# Mutating an antibody Fv against a universal stress protein

The target, a universal stress protein from *Aciditerrimonas ferrireducens*: MFDRVVVGTDGSERARRAVDLAAEVARRFGAALELVTVVPERDAIGVVGASVAVADPTGSTALRKAAALEALEALAKELSGLEVRCHVESGSAAEGILKVAEAVGADCIVVGNRGMTGARRVLGSVPATVAHHAPCHVLVAKTDSD

The starting antibody Fv: VH: EVQLEQSGAELMKPGASVKISCKATGYKKKKPEIEWIKQRPGHSLEWIGEIVPGLDKKYYNEKVKGKVTFTADASSNTAYMQLSSLTSEDSAVYYCARRGKGPHYWGQGTTLTVSS VL: DIELTQSPATLSVTPGDSVSLSCRASQSNGNPRHWYQQKSHESPRLLIKYTSMRLSGIPSRFSGSGSGTDFTLSINSVETEDFGVYFCQQYYLNHVTFGGGTKLDIK

Computed backbone of the complex, before any changes:
């Protein structure tokens, strides 16, 4: 029986399919759903005062995190019949998803398969990394339409 | 088996501060989230908030903003709740609890009495 | 801000009676309800999670149901060990709310 299901989303239509699958799994098992968005951490591309400018002051990342949280909270309100929590992390997508899963004691992680090249079905790097390192069950959602 | 052991009863004067501890044993690798709950005599349970040490996140009930501070010590697997500027309305039993896979575990409670 | 209203506040019964305890939300968020029992001088104990899922070791006379804004804990044939206070609870958007409790007393 699952008690906590984690799912990553970037807000795309493809990611929504993974969220909807995770939500259905959570409803069927009476589990809490943990929504995760990971925003890229923009380190300075240059250094101010050393002839290279800082490309991403801390304000830009904070604004993207705030926007991501607002989007997750809006999505959570659309998901009925569930206990939903929203998480925004920065850095690598796979690492952020795994960090949340460990911290909340997830027993299932749902990730999309990320098929990007035409008719070929190729597991993307994020779901592959998550499946390899997960502390729990991983469900790879088929997000490419038939 | 997960167990939550809380610090002992406290008798405090108004205006003081107090720190209640909740030590978790039986955990495997990572500290799970810890919730804090207040119960005044003859009253219901009141959620104070939670700390998620693995994410460095703290969530406070709006009603306790400015009264309560959560901390944790990873090396001792202990969570703390500090209450400041104590008043008689802070007299209550305070519980820590853990959500996780399976059973929902509760500490034994810490009785706080604030009297002049 | 969602409030949980439990009714009745006190319910006096004799052992063998069957009872229903109500938990009503001020608005629907679709979330499940958890039910706790607290006996005198003890920590709360989780009985039912996710509206209807009885925990291991909880007697089958306890059951939970409901949806939307209205949720119920039922006790079929109350036993003397069942007297105490019962609380409902929910999570919503990183907040936890408890109901005011229903005291189950011996008549």
């Amino acid at each position: 029986m699952f008690d906590r299901v984690v799912v990553g989303t970037d807000g795309s239509e493809r990611a929504r399919r993974a969220v909807d699958l995770a939500a259905e799994v959570a409803r069927r098992f009476g589990a809490a759903l943990e929504l995760v968005t990971v925003v890229p951490e923009r380190d300075a591309i240059g250094v101010v005062g050393a002839s290279v400018a800082v490309a991403d002051p801390t304000g830009s990342t904070a604004l993207r995190k705030a926007a991501a949280l607002e989007a997750l909270e809006a999505l959570a309100k659309e998901l009925s019949g569930l206990e939903v929590r929203c998480h925004v992390e920065s850095g690598s997508a796979a690492e952020g998803i795994l960090k949340v899963a460990e911290a909340v004691g997830a027993d299932c992680i749902v990730v999309g398969n990320r098929g990007m090249t035409g008719a070929r079905r190729v597991l993307g790097s994020v779901p592959a990394t998550v499946a390899h390192h997960a502390p729990c069950h991983v469900l790879v959602a088929k997000t490419d339409s038939d | 088996e997960v167990q939550l052991e809380q610090s002992g009863a406290e008798l405090m004067k108004p205006g003081a501060s107090v720190k209640i501890s909740c030590k978790a044993t039986g955990y495997k690798k990572k500290k799970p989230e810890i919730e804090w709950i207040k119960q005044r005599p003859g009253h219901s349970l009141e959620w104070i908030g939670e700390i998620v040490p693995g994410l460095d996140k703290k969530y406070y009930n709006e009603k306790v903003k400015g009264k309560v501070t959560f901390t944790a010590d990873a090396s001792s697997n202990t969570a703390y709740m500090q209450l400041s500027s104590l008043t008689s309305e802070d007299s209550a039993v305070y519980y820590c609890a853990r959500r996780g896979k399976g059973p929902h575990y509760w500490g034994q409670g810490t009785t706080l009495t604030v009297s002049s | 801000d969602i409030e949980l209203t439990q009714s009745p506040a006190t319910l006096s019964v004799t052992p063998g009676d069957s009872v229903s305890l109500s938990c009503r939300a001020s608005q629907s968020n679709g979330n499940p309800r958890h039910w706790y029992q607290q006996k005198s001088h003890e920590s709360p104990r989780l009985l039912i999670k996710y509206t209807s899922m009885r925990l291991s070791g909880i007697p089958s006379r306890f059951s939970g149901s409901g949806s939307g804004t209205d949720f119920t804990l039922s006790i079929n044939s109350v036993e003397t060990e069942d007297f105490g206070v019962y609380f409902c609870q929910q999570y919503y958007l990183n907040h936890v709310t408890f109901g005011g409790g229903t005291k189950l007393d011996i008549k």

The site spanned the target's Asp3 and Arg4, the turn around Gly30, the loop and strand from Gly81 to Glu89, and the helix from Lys99 to Val104. The heavy chain faced that helix and the arginines at 4 and 85, while the light chain covered the turn and Gly81 to Glu83.

Every structure and binding outcome here was computed, not measured. Residues are numbered sequentially along each chain, and each design was made from the incumbent, the best design so far.

## Design 1

Heavy-chain Leu55→Lys was predicted to make the antibody bind far worse. The leucine, in CDR-H2, had rested against target Lys99, Val100 and Ala103, and the mutant could not be placed reliably. A charged side chain probably suited this largely nonpolar helix surface poorly, especially beside another lysine.

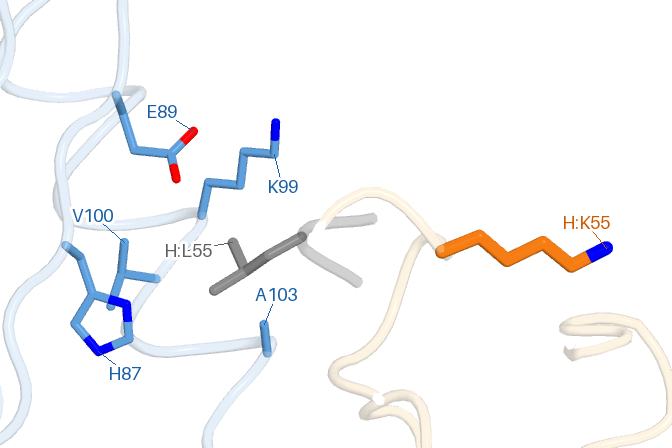
Heavy-chain Leu55→Lys overlaid on the earlier pose near target Lys99, Val100 and Ala103, with the old side chain gray, the new one orange and target residues blue. In every panel, a dashed line is a polar contact in that particular model; the text follows the consensus of the predictions, so the two can differ.

## Design 2

The computed effect of heavy-chain Val52→Asp + Gly100→Ala + Lys101→Ile was to destabilize the complex. In CDR-H3, Lys101 had lain against target Asp107, whereas the isoleucine settled on Ala31 and Ala32. The new Asp52 grazed target Ala103 and Val104, and Ala100 made little contact. Removing a positive charge near an aspartate, or adding a negative one beside nonpolar residues, could have outweighed new hydrogen bonds elsewhere.

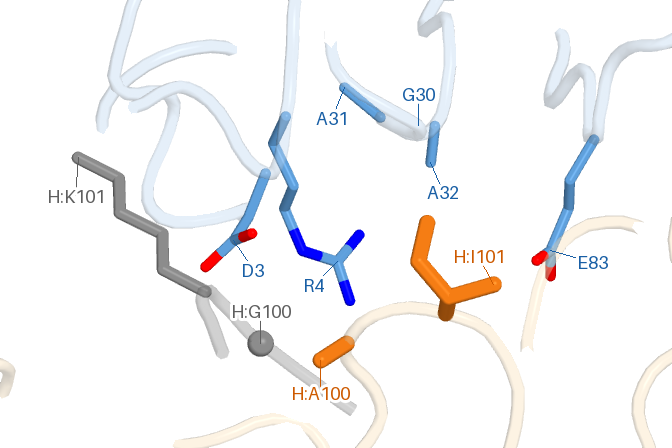
Heavy-chain Lys101→Ile + Gly100→Ala near target Arg4, Ala31 and Ala32, with the old binder overlaid on the new pose.

## Design 3

Relative to the incumbent, heavy-chain Lys30→Asp + light-chain Tyr50→Asn + Tyr92→Ser gave an equivalent predicted binder. The CDR-L2 tyrosine had covered target Gly30, Ala31 and Glu83. Asparagine reached only Gly30, but hydrogen-bonded to its backbone, perhaps compensating for the smaller footprint. The other mutated positions were peripheral before and after.

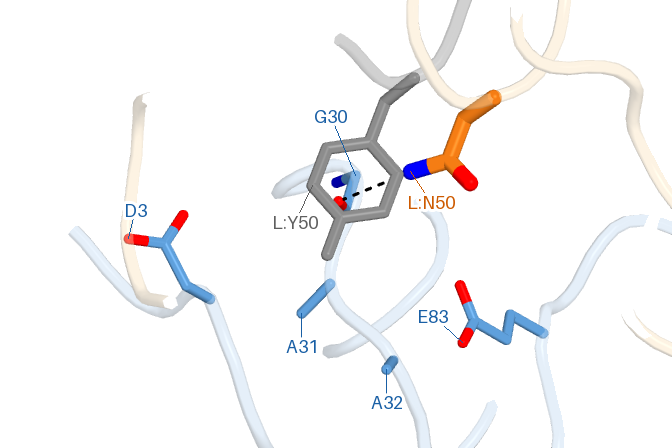
Light-chain Tyr50→Asn near target Gly30, Ala31 and Glu83.

## Design 4

Heavy-chain Lys29→Arg + light-chain Pro32→Trp + Met53→His made predicted binding far worse. The CDR-L1 proline had fitted against target Gly81 and Leu82. Tryptophan contacted Leu82 and Glu83 instead, and the backbone hydrogen bond from light-chain Gly30 to target Gly81 disappeared. His53 also gave up methionine's packing on target Phe29 and Gly30. Either loss could have mattered, and new hydrogen bonds from Arg29 and Trp32 to target backbone apparently did not compensate.

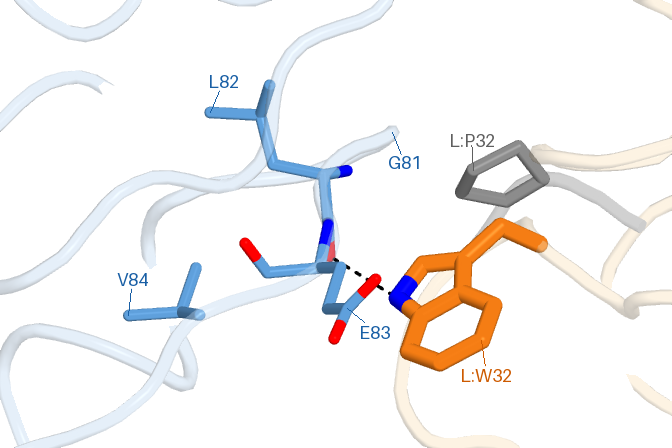
Light-chain Pro32→Trp beside target Gly81, Leu82 and Glu83.

## Design 5

Light-chain Tyr92→Asp left the modelled stability of the complex essentially unchanged. This CDR-L3 tyrosine had only brushed target Lys77, and aspartate made no lasting contact. An acid near a lysine might suggest a salt bridge, but the short side chain formed none.

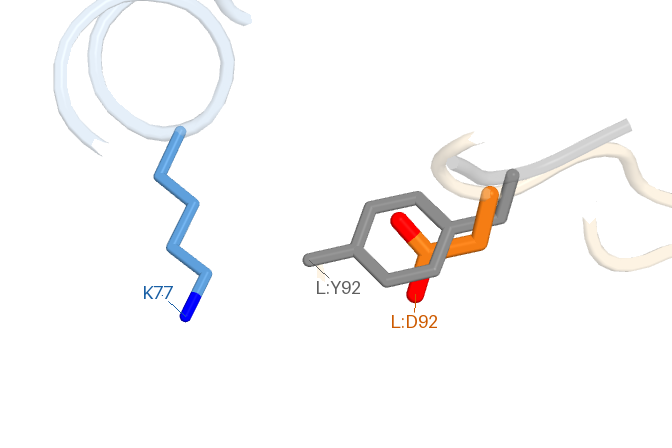
Light-chain Tyr92→Asp near target Lys77.

## Design 6

Compared with the incumbent, heavy-chain Leu55→Gly + light-chain Tyr92→Phe gave a far poorer predicted binder, with no dependable placement on the target. Position 92 had already tolerated aspartate, so suspicion fell on the missing leucine. Glycine offered nothing to cover target Val100 and Ala103, suggesting that design 1 had suffered from lost nonpolar packing as well as any added charge.

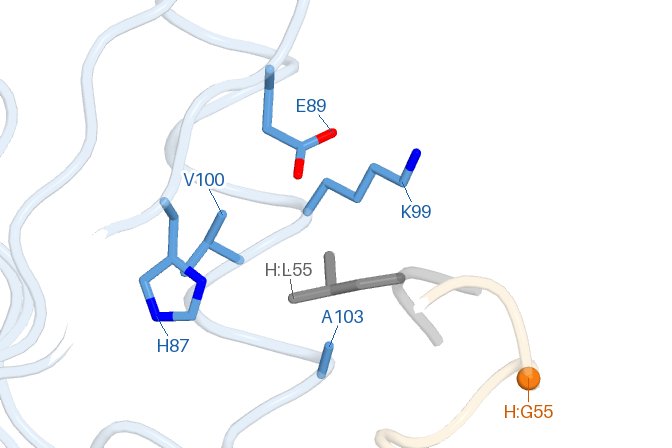
Heavy-chain Leu55→Gly overlaid on the earlier pose near target Lys99, Val100 and Ala103.

## Design 7

Heavy-chain Pro32→Gly was predicted to make the antibody bind better. The CDR-H1 proline had made no consistent contact, while glycine formed a backbone-to-backbone hydrogen bond with target Ala103. Neighboring heavy-chain Lys31 gained a salt bridge to target Glu102, although heavy-chain Glu33 came near the like-charged target Glu34. Proline lacks an amide hydrogen and restricts the backbone, so replacing it plausibly let the loop meet the helix end. This became the incumbent.

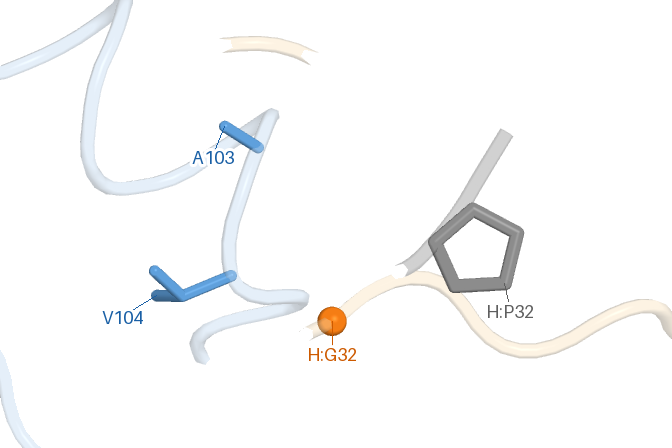
Heavy-chain Pro32→Gly beside target Ala103 and Val104.

## Design 8

The predicted outcome of heavy-chain Lys31→Arg was a complex of about the same stability. Arginine lost the salt bridge to target Glu102 and only skimmed the helix end, while heavy-chain Lys57 gained a hydrogen bond to the backbone of target Val88. The bridge therefore looked dispensable, hinting that the backbone contact mattered more in design 7.

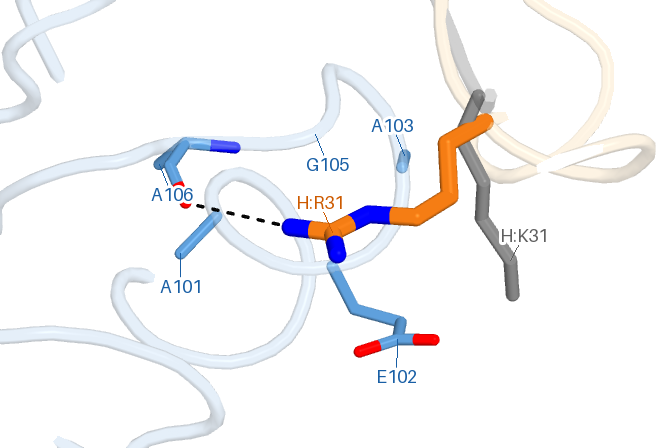
Heavy-chain Lys31→Arg near target Glu102, Ala103 and Gly105.

## Design 9

Against the incumbent, heavy-chain Gly54→Asp gave a comparable predicted binder. Aspartate pressed on target Ala103, which glycine had hardly reached. Meanwhile heavy-chain Leu55 lost contact with target Val100, Lys57 lost its salt bridge to target Glu89, and Arg99 came off target Arg4. The added contact may simply have displaced others.

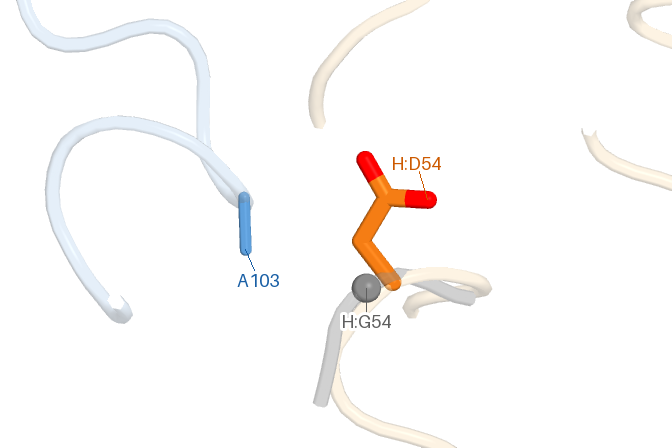
Heavy-chain Gly54→Asp beside target Ala103.

## Design 10

Heavy-chain Val52→Ile + light-chain His34→Asp made no clear difference to predicted binding. The longer isoleucine reached target Arg85, but Asp34 put a negative charge near target Glu83, where histidine had made only slight contact. CDR-H3 gained hydrogen bonds to target Asp3, Arg4 and Phe29, which may have offset the repulsion.

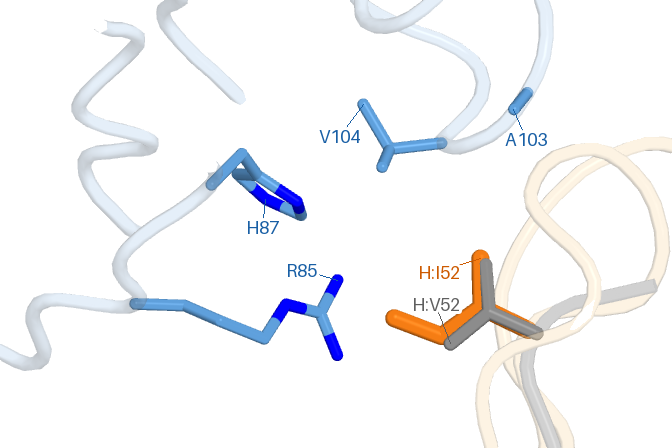
Heavy-chain Val52→Ile near target Arg85, His87 and Ala103.

## Design 11

Heavy-chain Gly100→Glu + Lys101→Arg + light-chain Lys49→Arg left the computed complex about as stable as before. Arg101 formed a salt bridge with target Asp3, while framework position 49 traded its own bridge to Asp3 for hydrogen bonds to the backbone of target Phe29 and Gly30. Glu100 brought a like charge near Asp3. In effect the aspartate changed partners, with no evident net benefit.

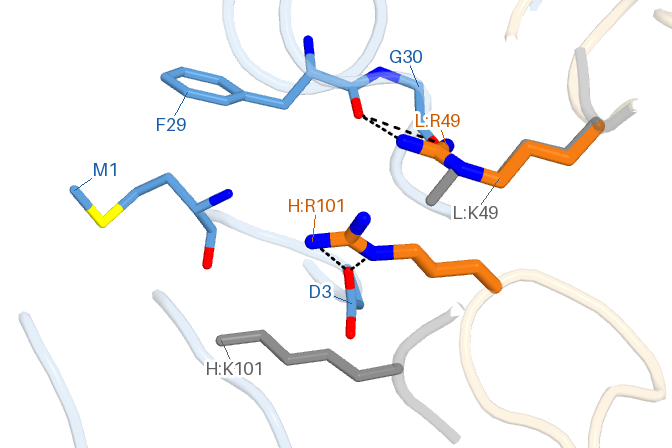
Heavy-chain Lys101→Arg + light-chain Lys49→Arg near target Asp3, Phe29 and Gly30, with the old binder overlaid on the new pose.

## Design 12

Relative to the incumbent, heavy-chain Leu55→Asn + light-chain Pro32→Trp + Lys49→Asn made a far poorer predicted binder. No trustworthy pose emerged. The mutations removed the leucine on the target helix, the proline against target Gly81 and Leu82, and a salt bridge to target Asp3. Their effects could not be separated, though the first two positions had both featured in earlier large losses.

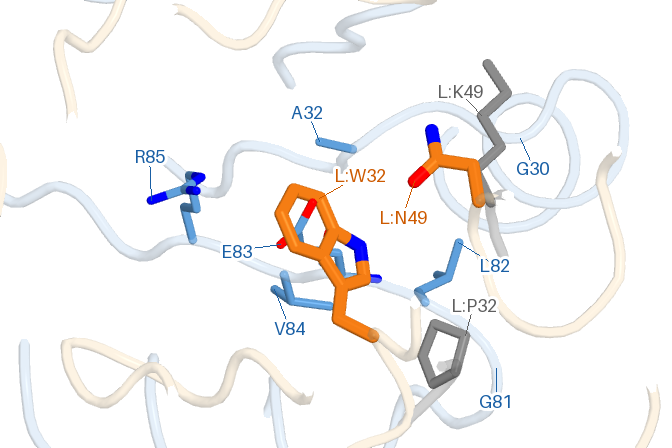
Light-chain Pro32→Trp + Lys49→Asn overlaid on the earlier pose near target Gly30, Gly81, Leu82 and Glu83.

## Design 13

Heavy-chain Glu35→Thr + light-chain Asn31→Arg improved predicted binding. The CDR-L1 asparagine had scarcely met target Leu82, whereas arginine hydrogen-bonded to the backbone of Ala76 and Leu79. Its long, positive side chain seemed well suited to the carbonyls exposed where a helix ends. Thr35 surrendered a salt bridge to target Arg85, but like-charge approaches between heavy-chain Glu33 and target Glu34, and heavy-chain Arg99 and target Arg85, also disappeared. Neither mutation was tested alone, and both were carried forward.

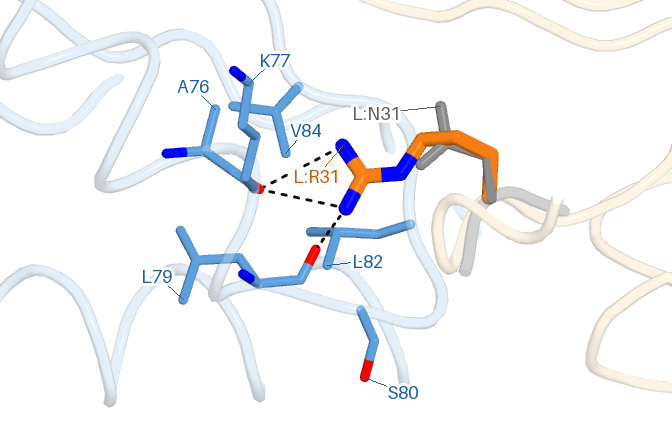
Light-chain Asn31→Arg near target Ala76, Leu79 and Leu82.

## Design 14

Heavy-chain Arg99→Met + light-chain Tyr50→Phe + Tyr91→Arg was predicted to stabilize the complex. Methionine kept the backbone hydrogen bond to target Arg4 and removed a positive charge beside it, at the cost of a salt bridge to target Glu83. Phe50 lost tyrosine's hydrogen bonds but lay on target Gly30, Ala31 and Glu83. Arg91, like tyrosine, contacted target Glu83 and Arg85, though its charge now neighbored the latter's. Heavy-chain Lys101 gained a hydrogen bond to the backbone of target Gly105.

Relief of repulsion at Arg4 may have helped, but these mixed changes did not fully explain the gain. The triple mutant became the incumbent.

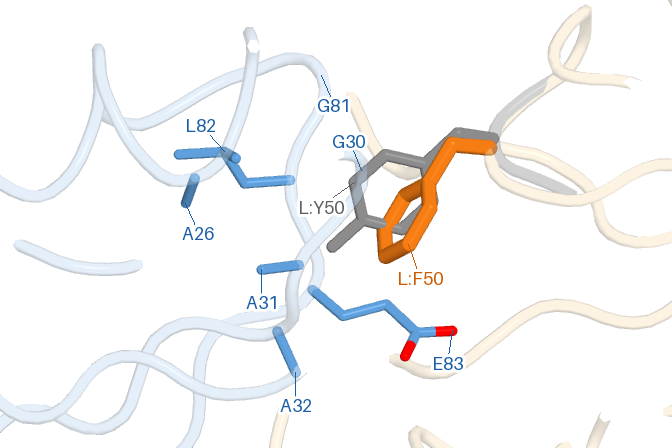
Light-chain Tyr50→Phe near target Gly30, Ala31 and Glu83.

## Design 15

Compared with the incumbent, heavy-chain Gly102→Val gave an equivalent predicted binder. Valine preserved glycine's backbone hydrogen bond to target Asp3 and added side-chain packing there. However, heavy-chain Lys57 let go of target Glu89 and Met99 lost its hydrogen bond to target Arg4, perhaps cancelling the benefit.

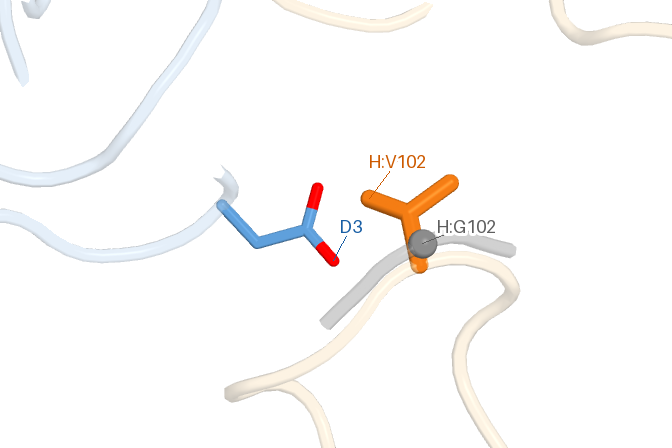
Heavy-chain Gly102→Val beside target Asp3.

## Design 16

Light-chain Pro32→Tyr + Tyr92→Glu + Asn94→Gln was predicted to make the antibody bind far worse. Tyr32 hydrogen-bonded to the backbone of target Gly81 but lost proline's contact with Glu83. Glu92 gave up tyrosine's packing on target Lys77, and Gln94 remained marginal. Hydrogen bonds from heavy-chain Met99 to target Arg4 and light-chain Lys49 to target Gly30 also vanished. As in designs 4 and 12, a bulky ring at position 32 may have disturbed the fit, though it was never tested alone.

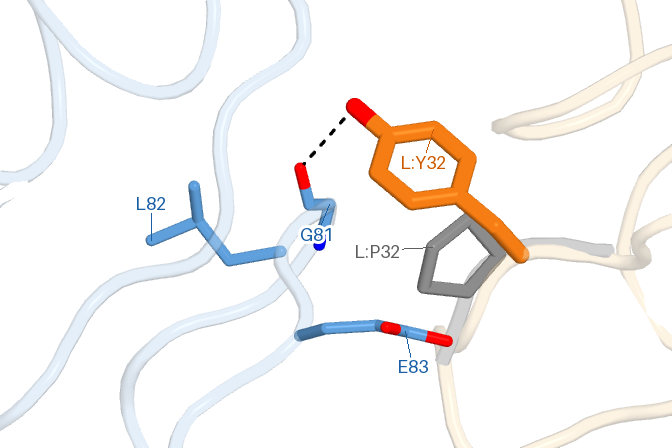
Light-chain Pro32→Tyr beside target Gly81, Leu82 and Glu83.

## The resulting Fv

Design 14 was the best overall, with a confidently modelled interface and far better predicted binding than the start. It carried heavy-chain Pro32→Gly + Glu35→Thr + Arg99→Met and light-chain Asn31→Arg + Tyr50→Phe + Tyr91→Arg.

Its sequence: VH: EVQLEQSGAELMKPGASVKISCKATGYKKKKGEITWIKQRPGHSLEWIGEIVPGLDKKYYNEKVKGKVTFTADASSNTAYMQLSSLTSEDSAVYYCARMGKGPHYWGQGTTLTVSS VL: DIELTQSPATLSVTPGDSVSLSCRASQSNGRPRHWYQQKSHESPRLLIKFTSMRLSGIPSRFSGSGSGTDFTLSINSVETEDFGVYFCQQRYLNHVTFGGGTKLDIK

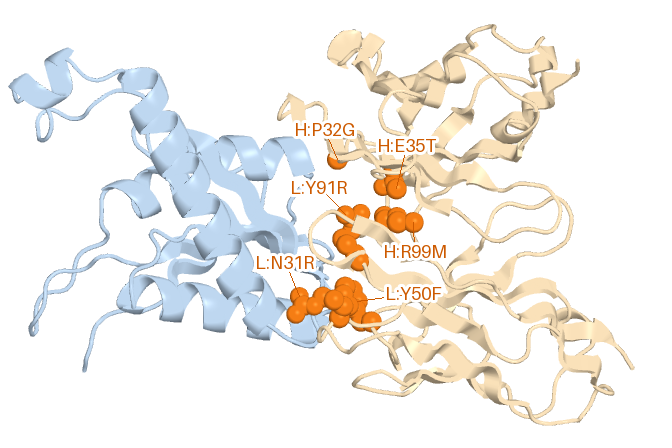
The whole final complex, with the target pale blue, the binder pale orange and side chains that differ from the start as orange spheres.

## What the target wants

At the target's Lys99 to Ala103 helix, the predictions favored a nonpolar leucine at heavy-chain 55 and a flexible glycine at heavy-chain 32 that could bond to the backbone. These had the clearest support. Across the site, they favored compact proline at light-chain 32 against target Gly81 and Leu82 and, on the evidence of a paired mutation, arginine at light-chain 31 reaching the backbone around Ala76 and Leu79.

Between these regions, the favored design set heavy-chain Glu33 against target Arg4 and Arg85, heavy-chain Glu50 against Arg85, light-chain Lys49 against Asp3, and heavy-chain Lys101 against Asp107. Neutral heavy-chain Met99 sat beside Arg4, and nonpolar light-chain Phe50 and Met53 covered the turn around target Gly30.

The predictions argued against charged, polar or absent side chains at heavy-chain 55 and, less conclusively, large aromatics at light-chain 32. Peripheral salt bridges and extra contacts that came at the expense of existing ones brought little predicted benefit.